# Nanobody replacements against a DUF3572 family protein

The target is a DUF3572 family protein from Sphingorhabdus lutea.

Target sequence: MTPDLIALQALAWIMSDTPRAERFLAMTGHSADSLRSAIADPSNLAAVINFLENYEPDLIACAEHMGINPMDLVSARHILDGSKNEEGYIC

Starting nanobody, numbered sequentially along its chain: QVQLQESGGGLVQAGGSLRLSCAASGSISNILSMDWDRQAPGKQRELVATILFLGSTLYADSVKGRFTISRDNAKNTVYLQMNSLKPEDTAVYYCNALKRLGPGDYEDYWGQGTQVTVSS

A model of the two together, with the target as the first chain:
Amino acid sequence: MTPDLIALQALAWIMSDTPRAERFLAMTGHSADSLRSAIADPSNLAAVINFLENYEPDLIACAEHMGINPMDLVSARHILDGSKNEEGYIC
Amino acid sequence: QVQLQESGGGLVQAGGSLRLSCAASGSISNILSMDWDRQAPGKQRELVATILFLGSTLYADSVKGRFTISRDNAKNTVYLQMNSLKPEDTAVYYCNALKRLGPGDYEDYWGQGTQVTVSS
Repeated sequence: MTPDLIALQALAWIMSDTPRAERFLAMTGHSADSLRSAIADPSNLAAVINFLENYEPDLIACAEHMGINPMDLVSARHILDGSKNEEGYIC
Repeated sequence: QVQLQESGGGLVQAGGSLRLSCAASGSISNILSMDWDRQAPGKQRELVATILFLGSTLYADSVKGRFTISRDNAKNTVYLQMNSLKPEDTAVYYCNALKRLGPGDYEDYWGQGTQVTVSS
């Protein structure tokens, strides 16, 4: 599964629970309207995963829902940020 | 390569209801979202509602609680149920599909629009 698809599935999971969706929108500064226009932007997709990384229980629950490892979410975020591991380590 | 056909618009009195339909055909694989947008004369097009590929929905604050977006996957059709209509809902309503062509490669497809007119 490609990084952008991983992030899009994570967003759908975030939005399926109203309190979680509200925290996400508050943290990212998105309105519901602006989020729709942003889903095709790698940096906004990276912010979806970054939201999960800030609260480990959500990261784990999202990964379980998707049938992937939590580390697959973290790796997808790095790719979407355009970041590379400068020191060569992988979390 | 995605064709969208809207229907269901018309004239309705305030407080009434309409149901819009958007039938998708053509190369409809990998559609990430289907939206209803609207544009009133002299105004910018605005998002009304979207349904994401896994079923999650988003609504503009101005329509939340009054409008419902839904999808029938067997018919490749998305609906907008509009209840408690107000004169400010008067606009051309457009269906949109966002298709993923590949990693980082997305394209919007638009229907021709359907007029909704709400009289006071």

All structures and binding outcomes here come from a model, and none has been measured.

## S56L

What does S56L, in the nanobody's CDR2, do to the starting design?

Prediction: It boosts binding, and the variant becomes the template for further replacements. Ser56 hydrogen-bonds to the backbone of target Ala12, whereas Leu56 rests against target Leu11 and Met15. This nonpolar contact may make up for the lost bond, though it need not be the only way to fill the position.

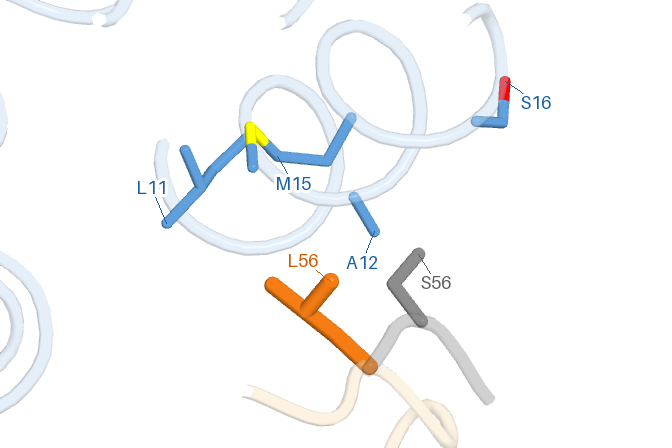
S56L beside target Leu11, Ala12, Met15 and Ser16, with the old side chain gray, the new one orange and target residues blue. Throughout, dashed lines are the polar contacts of just the one model drawn; the discussion ignores those that don't recur across predictions.

## L54F/L98W/D108G

How does the template respond to L54F in CDR2 with L98W and D108G in CDR3?

Prediction: The variant scores far below it and is dropped. In the template, Leu54 touches target Gln9 and Ala12, Leu98 lies against target Arg36 and Ile39, and Asp108 forms a salt bridge with that arginine. The model cannot place the variant reliably, so added bulk and lost charge both remain possible causes.

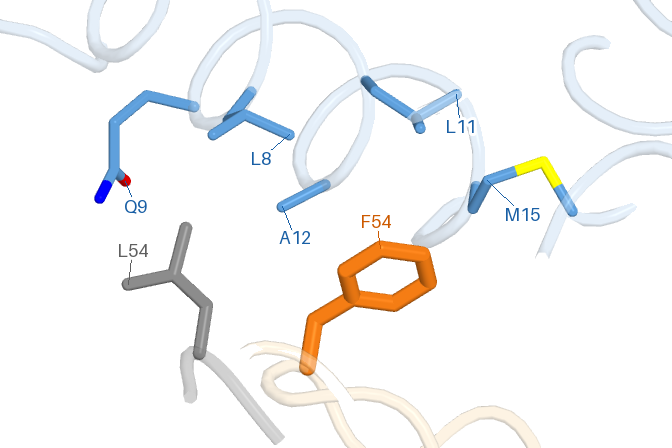
L54F with target Leu8, Gln9, Leu11, Ala12 and Met15.

## L32I/L54Q/G104R

What comes of changing all three CDRs with L32I/L54Q/G104R?

Prediction: This variant comes out ahead and becomes the template. Ile32 only grazes target Leu8 and Ile39, where Leu32 packed against Leu8. Gln54 likewise loosens the contact with target Gln9 and Ala12. Arg104 brushes target Pro42 and Ile79, while Gly104 brushed Asp4. Such faint contacts do not explain the gain.

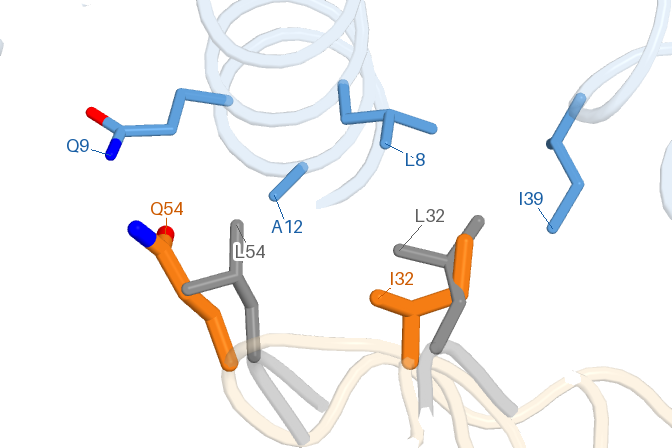
L54Q and L32I with target Leu8, Gln9, Ala12 and Ile39.

## T57L/L98N/R104G

Where does T57L in CDR2, joined by L98N/R104G in CDR3, leave the design?

Prediction: It is much less likely to bind, and the template stays. No dependable pose emerges. The template's Thr57 has no stable target contact and Arg104 only faint ones, making Leu98 the main suspect: polar asparagine is a poor substitute against target Ile39 and the carbon chain of Arg36.

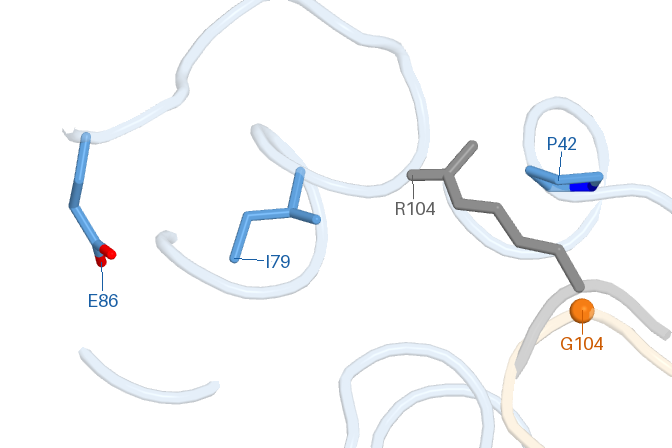
R104G with target Pro42, Ile79 and Glu86.

## S33L/R100T

What happens with S33L in CDR1 and R100T in CDR3?

Prediction: Binding diminishes sharply, so neither is kept. Leu33 trades serine's hydrogen bond to target Arg36 for packing against Arg36 and Ile39, and the binder's Leu98 loses touch with both. Short, uncharged Thr100 retains none of Arg100's contacts with target Thr2, Asp4 and Leu5. Either change could be responsible.

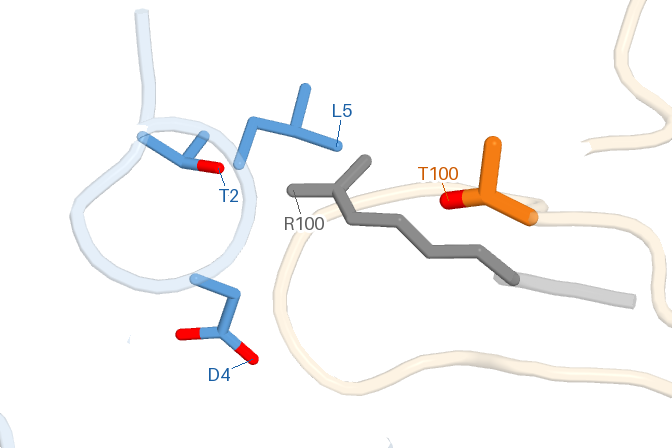
R100T with target Thr2, Asp4 and Leu5.

## P103N/Y106W

How does the CDR3 pair P103N/Y106W fare?

Prediction: It falls far behind the template and is discarded. Pro103 ordinarily sits against target Thr2, while Tyr106 hydrogen-bonds to target Asp4 and touches Ala40. The variant's pose is uncertain, but losing proline's stiffness or tyrosine's hydroxyl could unsettle this loop.

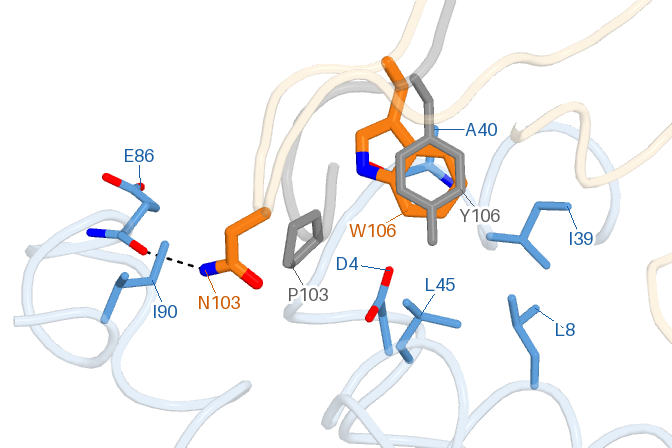
Y106W and P103N with target Asp4, Leu8, Ile39, Ala40, Leu45, Glu86 and Ile90.

## S33I/P103V

What is the effect of two branched side chains, S33I in CDR1 and P103V in CDR3?

Prediction: The variant is a poorer binder, and the template stands. Ile33 packs against target Arg36 and Ile39 without serine's hydrogen bond, and the binder's Leu98 loses Ile39. Val103 touches target Asp4 where proline touched Thr2. As with Leu33, a larger nonpolar group may compete with Leu98, though its effect is not isolated.

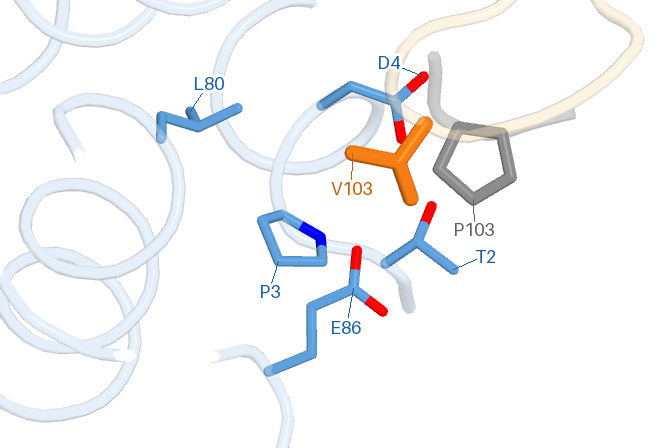
P103V with target Thr2, Pro3, Asp4, Leu80 and Glu86.

## D35A/Y59W

How do D35A in CDR1 and Y59W in CDR2 compare with the template?

Prediction: Together they score below it and are set aside. Ala35 cannot form aspartate's salt bridge with target Arg36, and the binder's Ser33, Asn96 and Leu98 also lose that arginine. A new bridge from binder Asp37 apparently does not compensate. Position 59 hardly reaches target Ala32 with either ring, which points toward D35A.

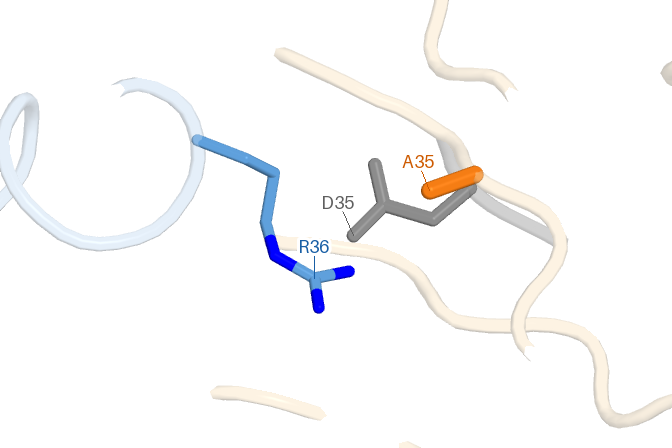
D35A with target Arg36.

## F53D/P103R

What follows from adding charges with F53D in CDR2 and P103R in CDR3?

Prediction: Binding becomes far less likely, and both are left behind. The template's Phe53 leans on target Gln9 and its Pro103 on target Thr2, but the variant has no trustworthy pose. Aspartate may be ill suited to a helix face bearing target Leu5 and Leu8, although the proline's loss could also matter.

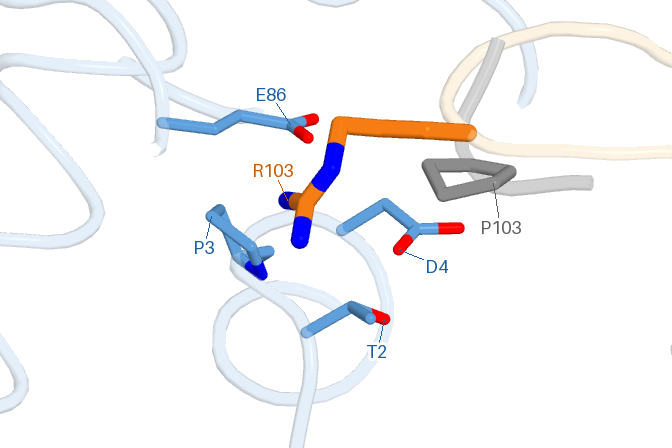
P103R, with the variant laid onto the earlier design's pose, beside target Thr2, Pro3, Asp4 and Glu86.

## F53L/D108G

What does the model make of F53L in CDR2 with D108G in CDR3?

Prediction: The pair comes out far behind, leaving the template unchanged. Leu53 touches target Leu8 where Phe53 touched Gln9. Gly108 gives up the salt bridge to target Arg36, and the hydrogen bonds from binder Ser33 and Asn96 vanish too. Binder Asp37 again picks up the arginine, suggesting that a disturbed polar network is costly.

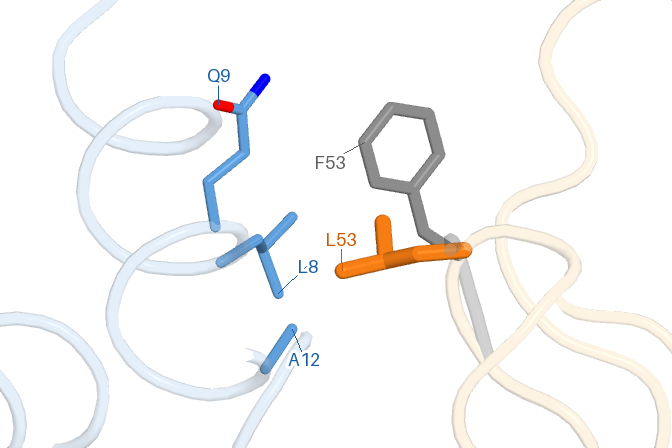
F53L with target Leu8, Gln9 and Ala12.

## D35W/R100Y

How do aromatic rings fare in D35W/R100Y, in CDR1 and CDR3?

Prediction: The variant is a much poorer binder and is not adopted. It removes two salt bridges, from Asp35 to target Arg36 and from Arg100 to target Asp4. Neutral rings can replace neither, and the model finds no convincing arrangement.

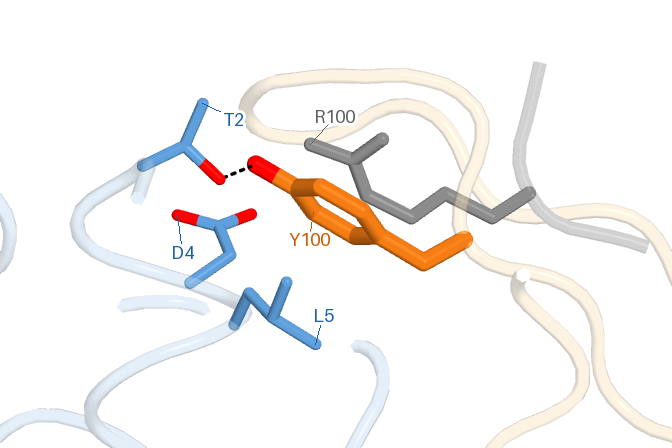
R100Y, from D35W/R100Y, with target Thr2, Asp4 and Leu5.

## R100Y

What does R100Y do alone?

Prediction: It greatly diminishes binding, so Arg100 stays. The pose is again unresolved, but this time one replacement is responsible. Arginine hydrogen-bonds to target Thr2, pairs with Asp4 and lies along Leu5, a combination that probably requires its positive charge and flexible reach.

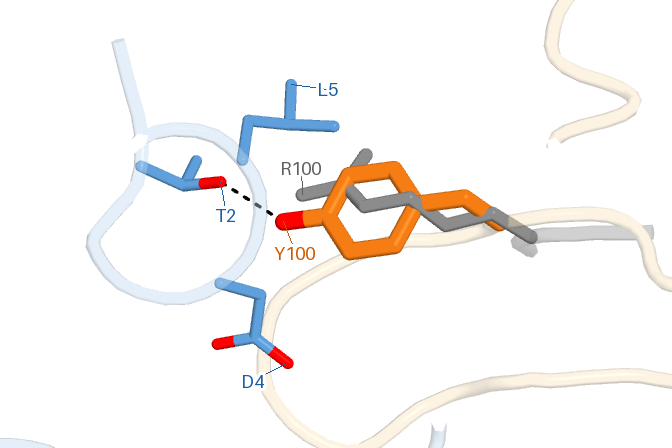
R100Y with target Thr2, Asp4 and Leu5.

## F53Y/L56A/R104G

What results from F53Y/L56A in CDR2 plus R104G in CDR3?

Prediction: The variant scores about level with the template, which is retained. Tyr53 keeps phenylalanine's contact with target Gln9 and adds Leu5 and Leu8. Ala56 still reaches target Met15, and Gly104 swaps faint contacts with target Pro42 and Ile79 for one with Asp4. All three seem tolerated, though gains and losses could cancel.

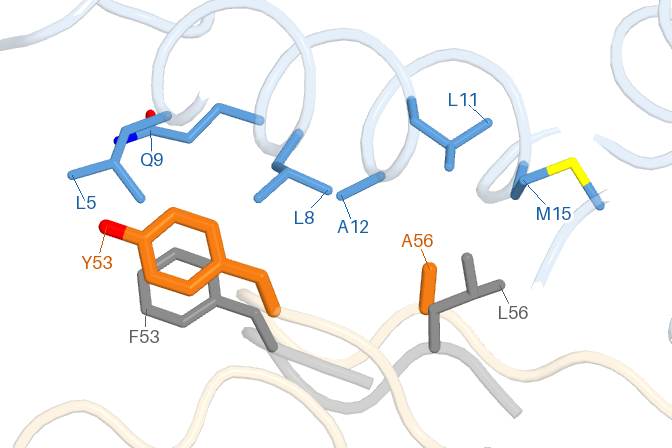
F53Y and L56A with target Leu5, Leu8, Gln9, Leu11, Ala12 and Met15.

## I32N/L98N

What happens when I32N in CDR1 and L98N in CDR3 introduce two asparagines?

Prediction: The design drops far below the template and is not pursued. The nanobody adopts a different pose, with Asn32 hydrogen-bonded to target Asn54 and Asn98 against target Arg77. Ile32 had only skimmed target Leu8 and Ile39, so losing Leu98's packing against Arg36 and Ile39 seems the likelier cause.

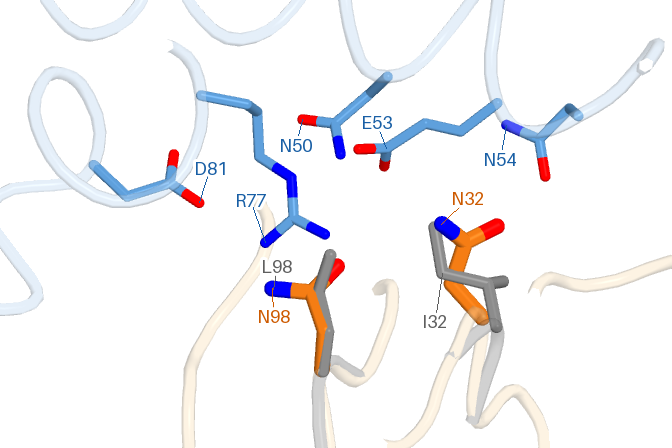
L98N and I32N, with the old binder laid onto the new pose, beside target Asn50, Glu53, Asn54, Arg77 and Asp81.

## L52W

What does enlarging a CDR2 side chain with L52W do?

Prediction: It makes binding much less likely, and Leu52 remains. Leucine scarcely meets target Arg36 and Ile39, whereas tryptophan presses against Leu11 and Ile39. Some contacts appear elsewhere, but binder Thr50, Leu58 and Pro103 lose target Arg36, Leu35 and Thr2, respectively. The large ring may push the interface out of register.

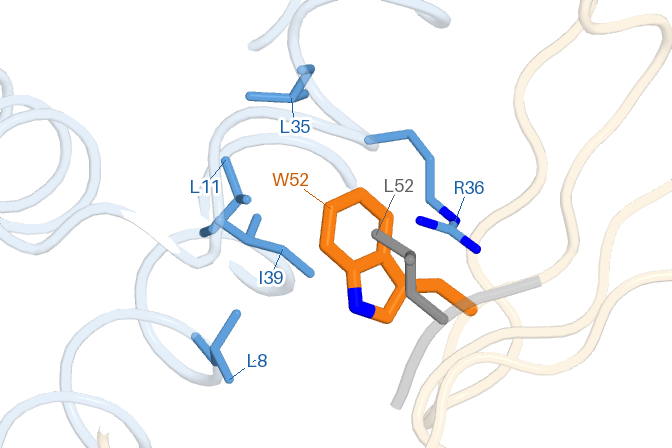
L52W with target Leu8, Leu11, Leu35, Arg36 and Ile39.

## L56S/T57I

How does the CDR2 pair L56S/T57I perform?

Prediction: It comes out ahead and becomes the template. The restored Ser56 touches target Met15, as leucine did, and neither Thr57 nor Ile57 has a lasting target contact. Binder Leu58, Leu98 and Tyr106 gain packing against target Met15, Ala40 and Asp4, respectively, while binder Thr50 loses Arg36. The benefit may be indirect and cannot be assigned to either replacement. Leucine at 56 is evidently dispensable in this setting.

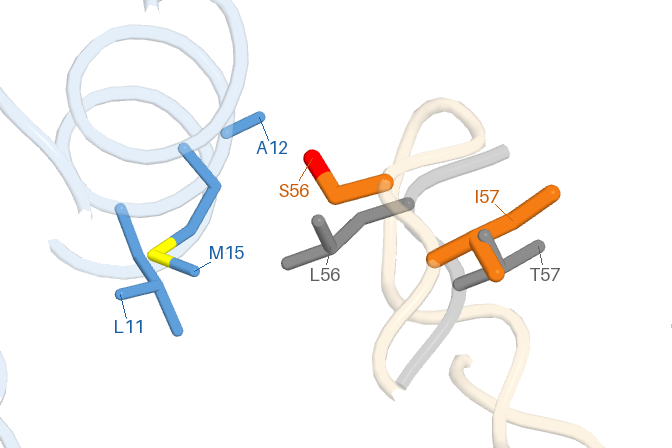
L56S and T57I with target Leu11, Ala12 and Met15.

## The resulting design

This last template is the best predicted binder, scoring far above the start with a confidently modelled interface. It carries L32I/L54Q/T57I/G104R, and its Arg104 now forms a salt bridge with target Glu86.

Final sequence: QVQLQESGGGLVQAGGSLRLSCAASGSISNIISMDWDRQAPGKQRELVATILFQGSILYADSVKGRFTISRDNAKNTVYLQMNSLKPEDTAVYYCNALKRLGPRDYEDYWGQGTQVTVSS

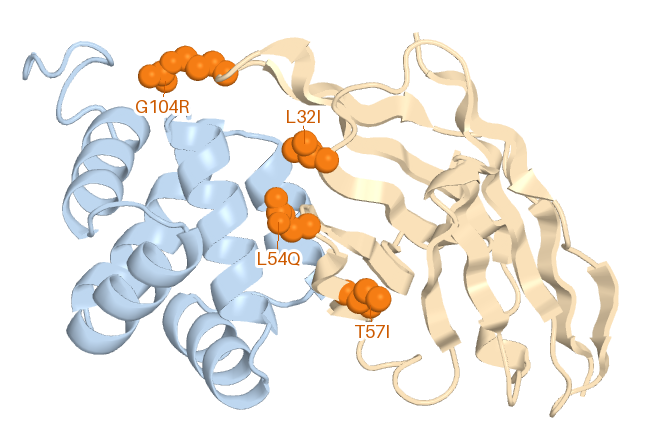
The final complex, with the target pale blue, the binder pale orange and side chains that differ from the start as orange spheres.

## What does this target want from a binder?

The predictions favor a polar network around target Arg36: acidic Asp35 and Asp108 for salt bridges, with Ser33 and Asn96 for hydrogen bonds. At target Asp4, they favor Arg100, supported by the hydrogen-bonding Tyr106 and by Pro103 against target Thr2.

Nonpolar contacts surround these anchors. The model favors Leu98 against target Arg36, Ile39 and Ala40, and an aromatic ring at binder position 53 over target Leu8 and Gln9. Binder Leu47 and Leu58 add packing around target Ala32. Positions 56 and 104 appear more forgiving.

The clearest things to avoid, each tested alone, are tyrosine in place of Arg100 and tryptophan in place of Leu52. Combined replacements also argue, less directly, against removing either aspartate, enlarging Ser33 or making position 98 polar.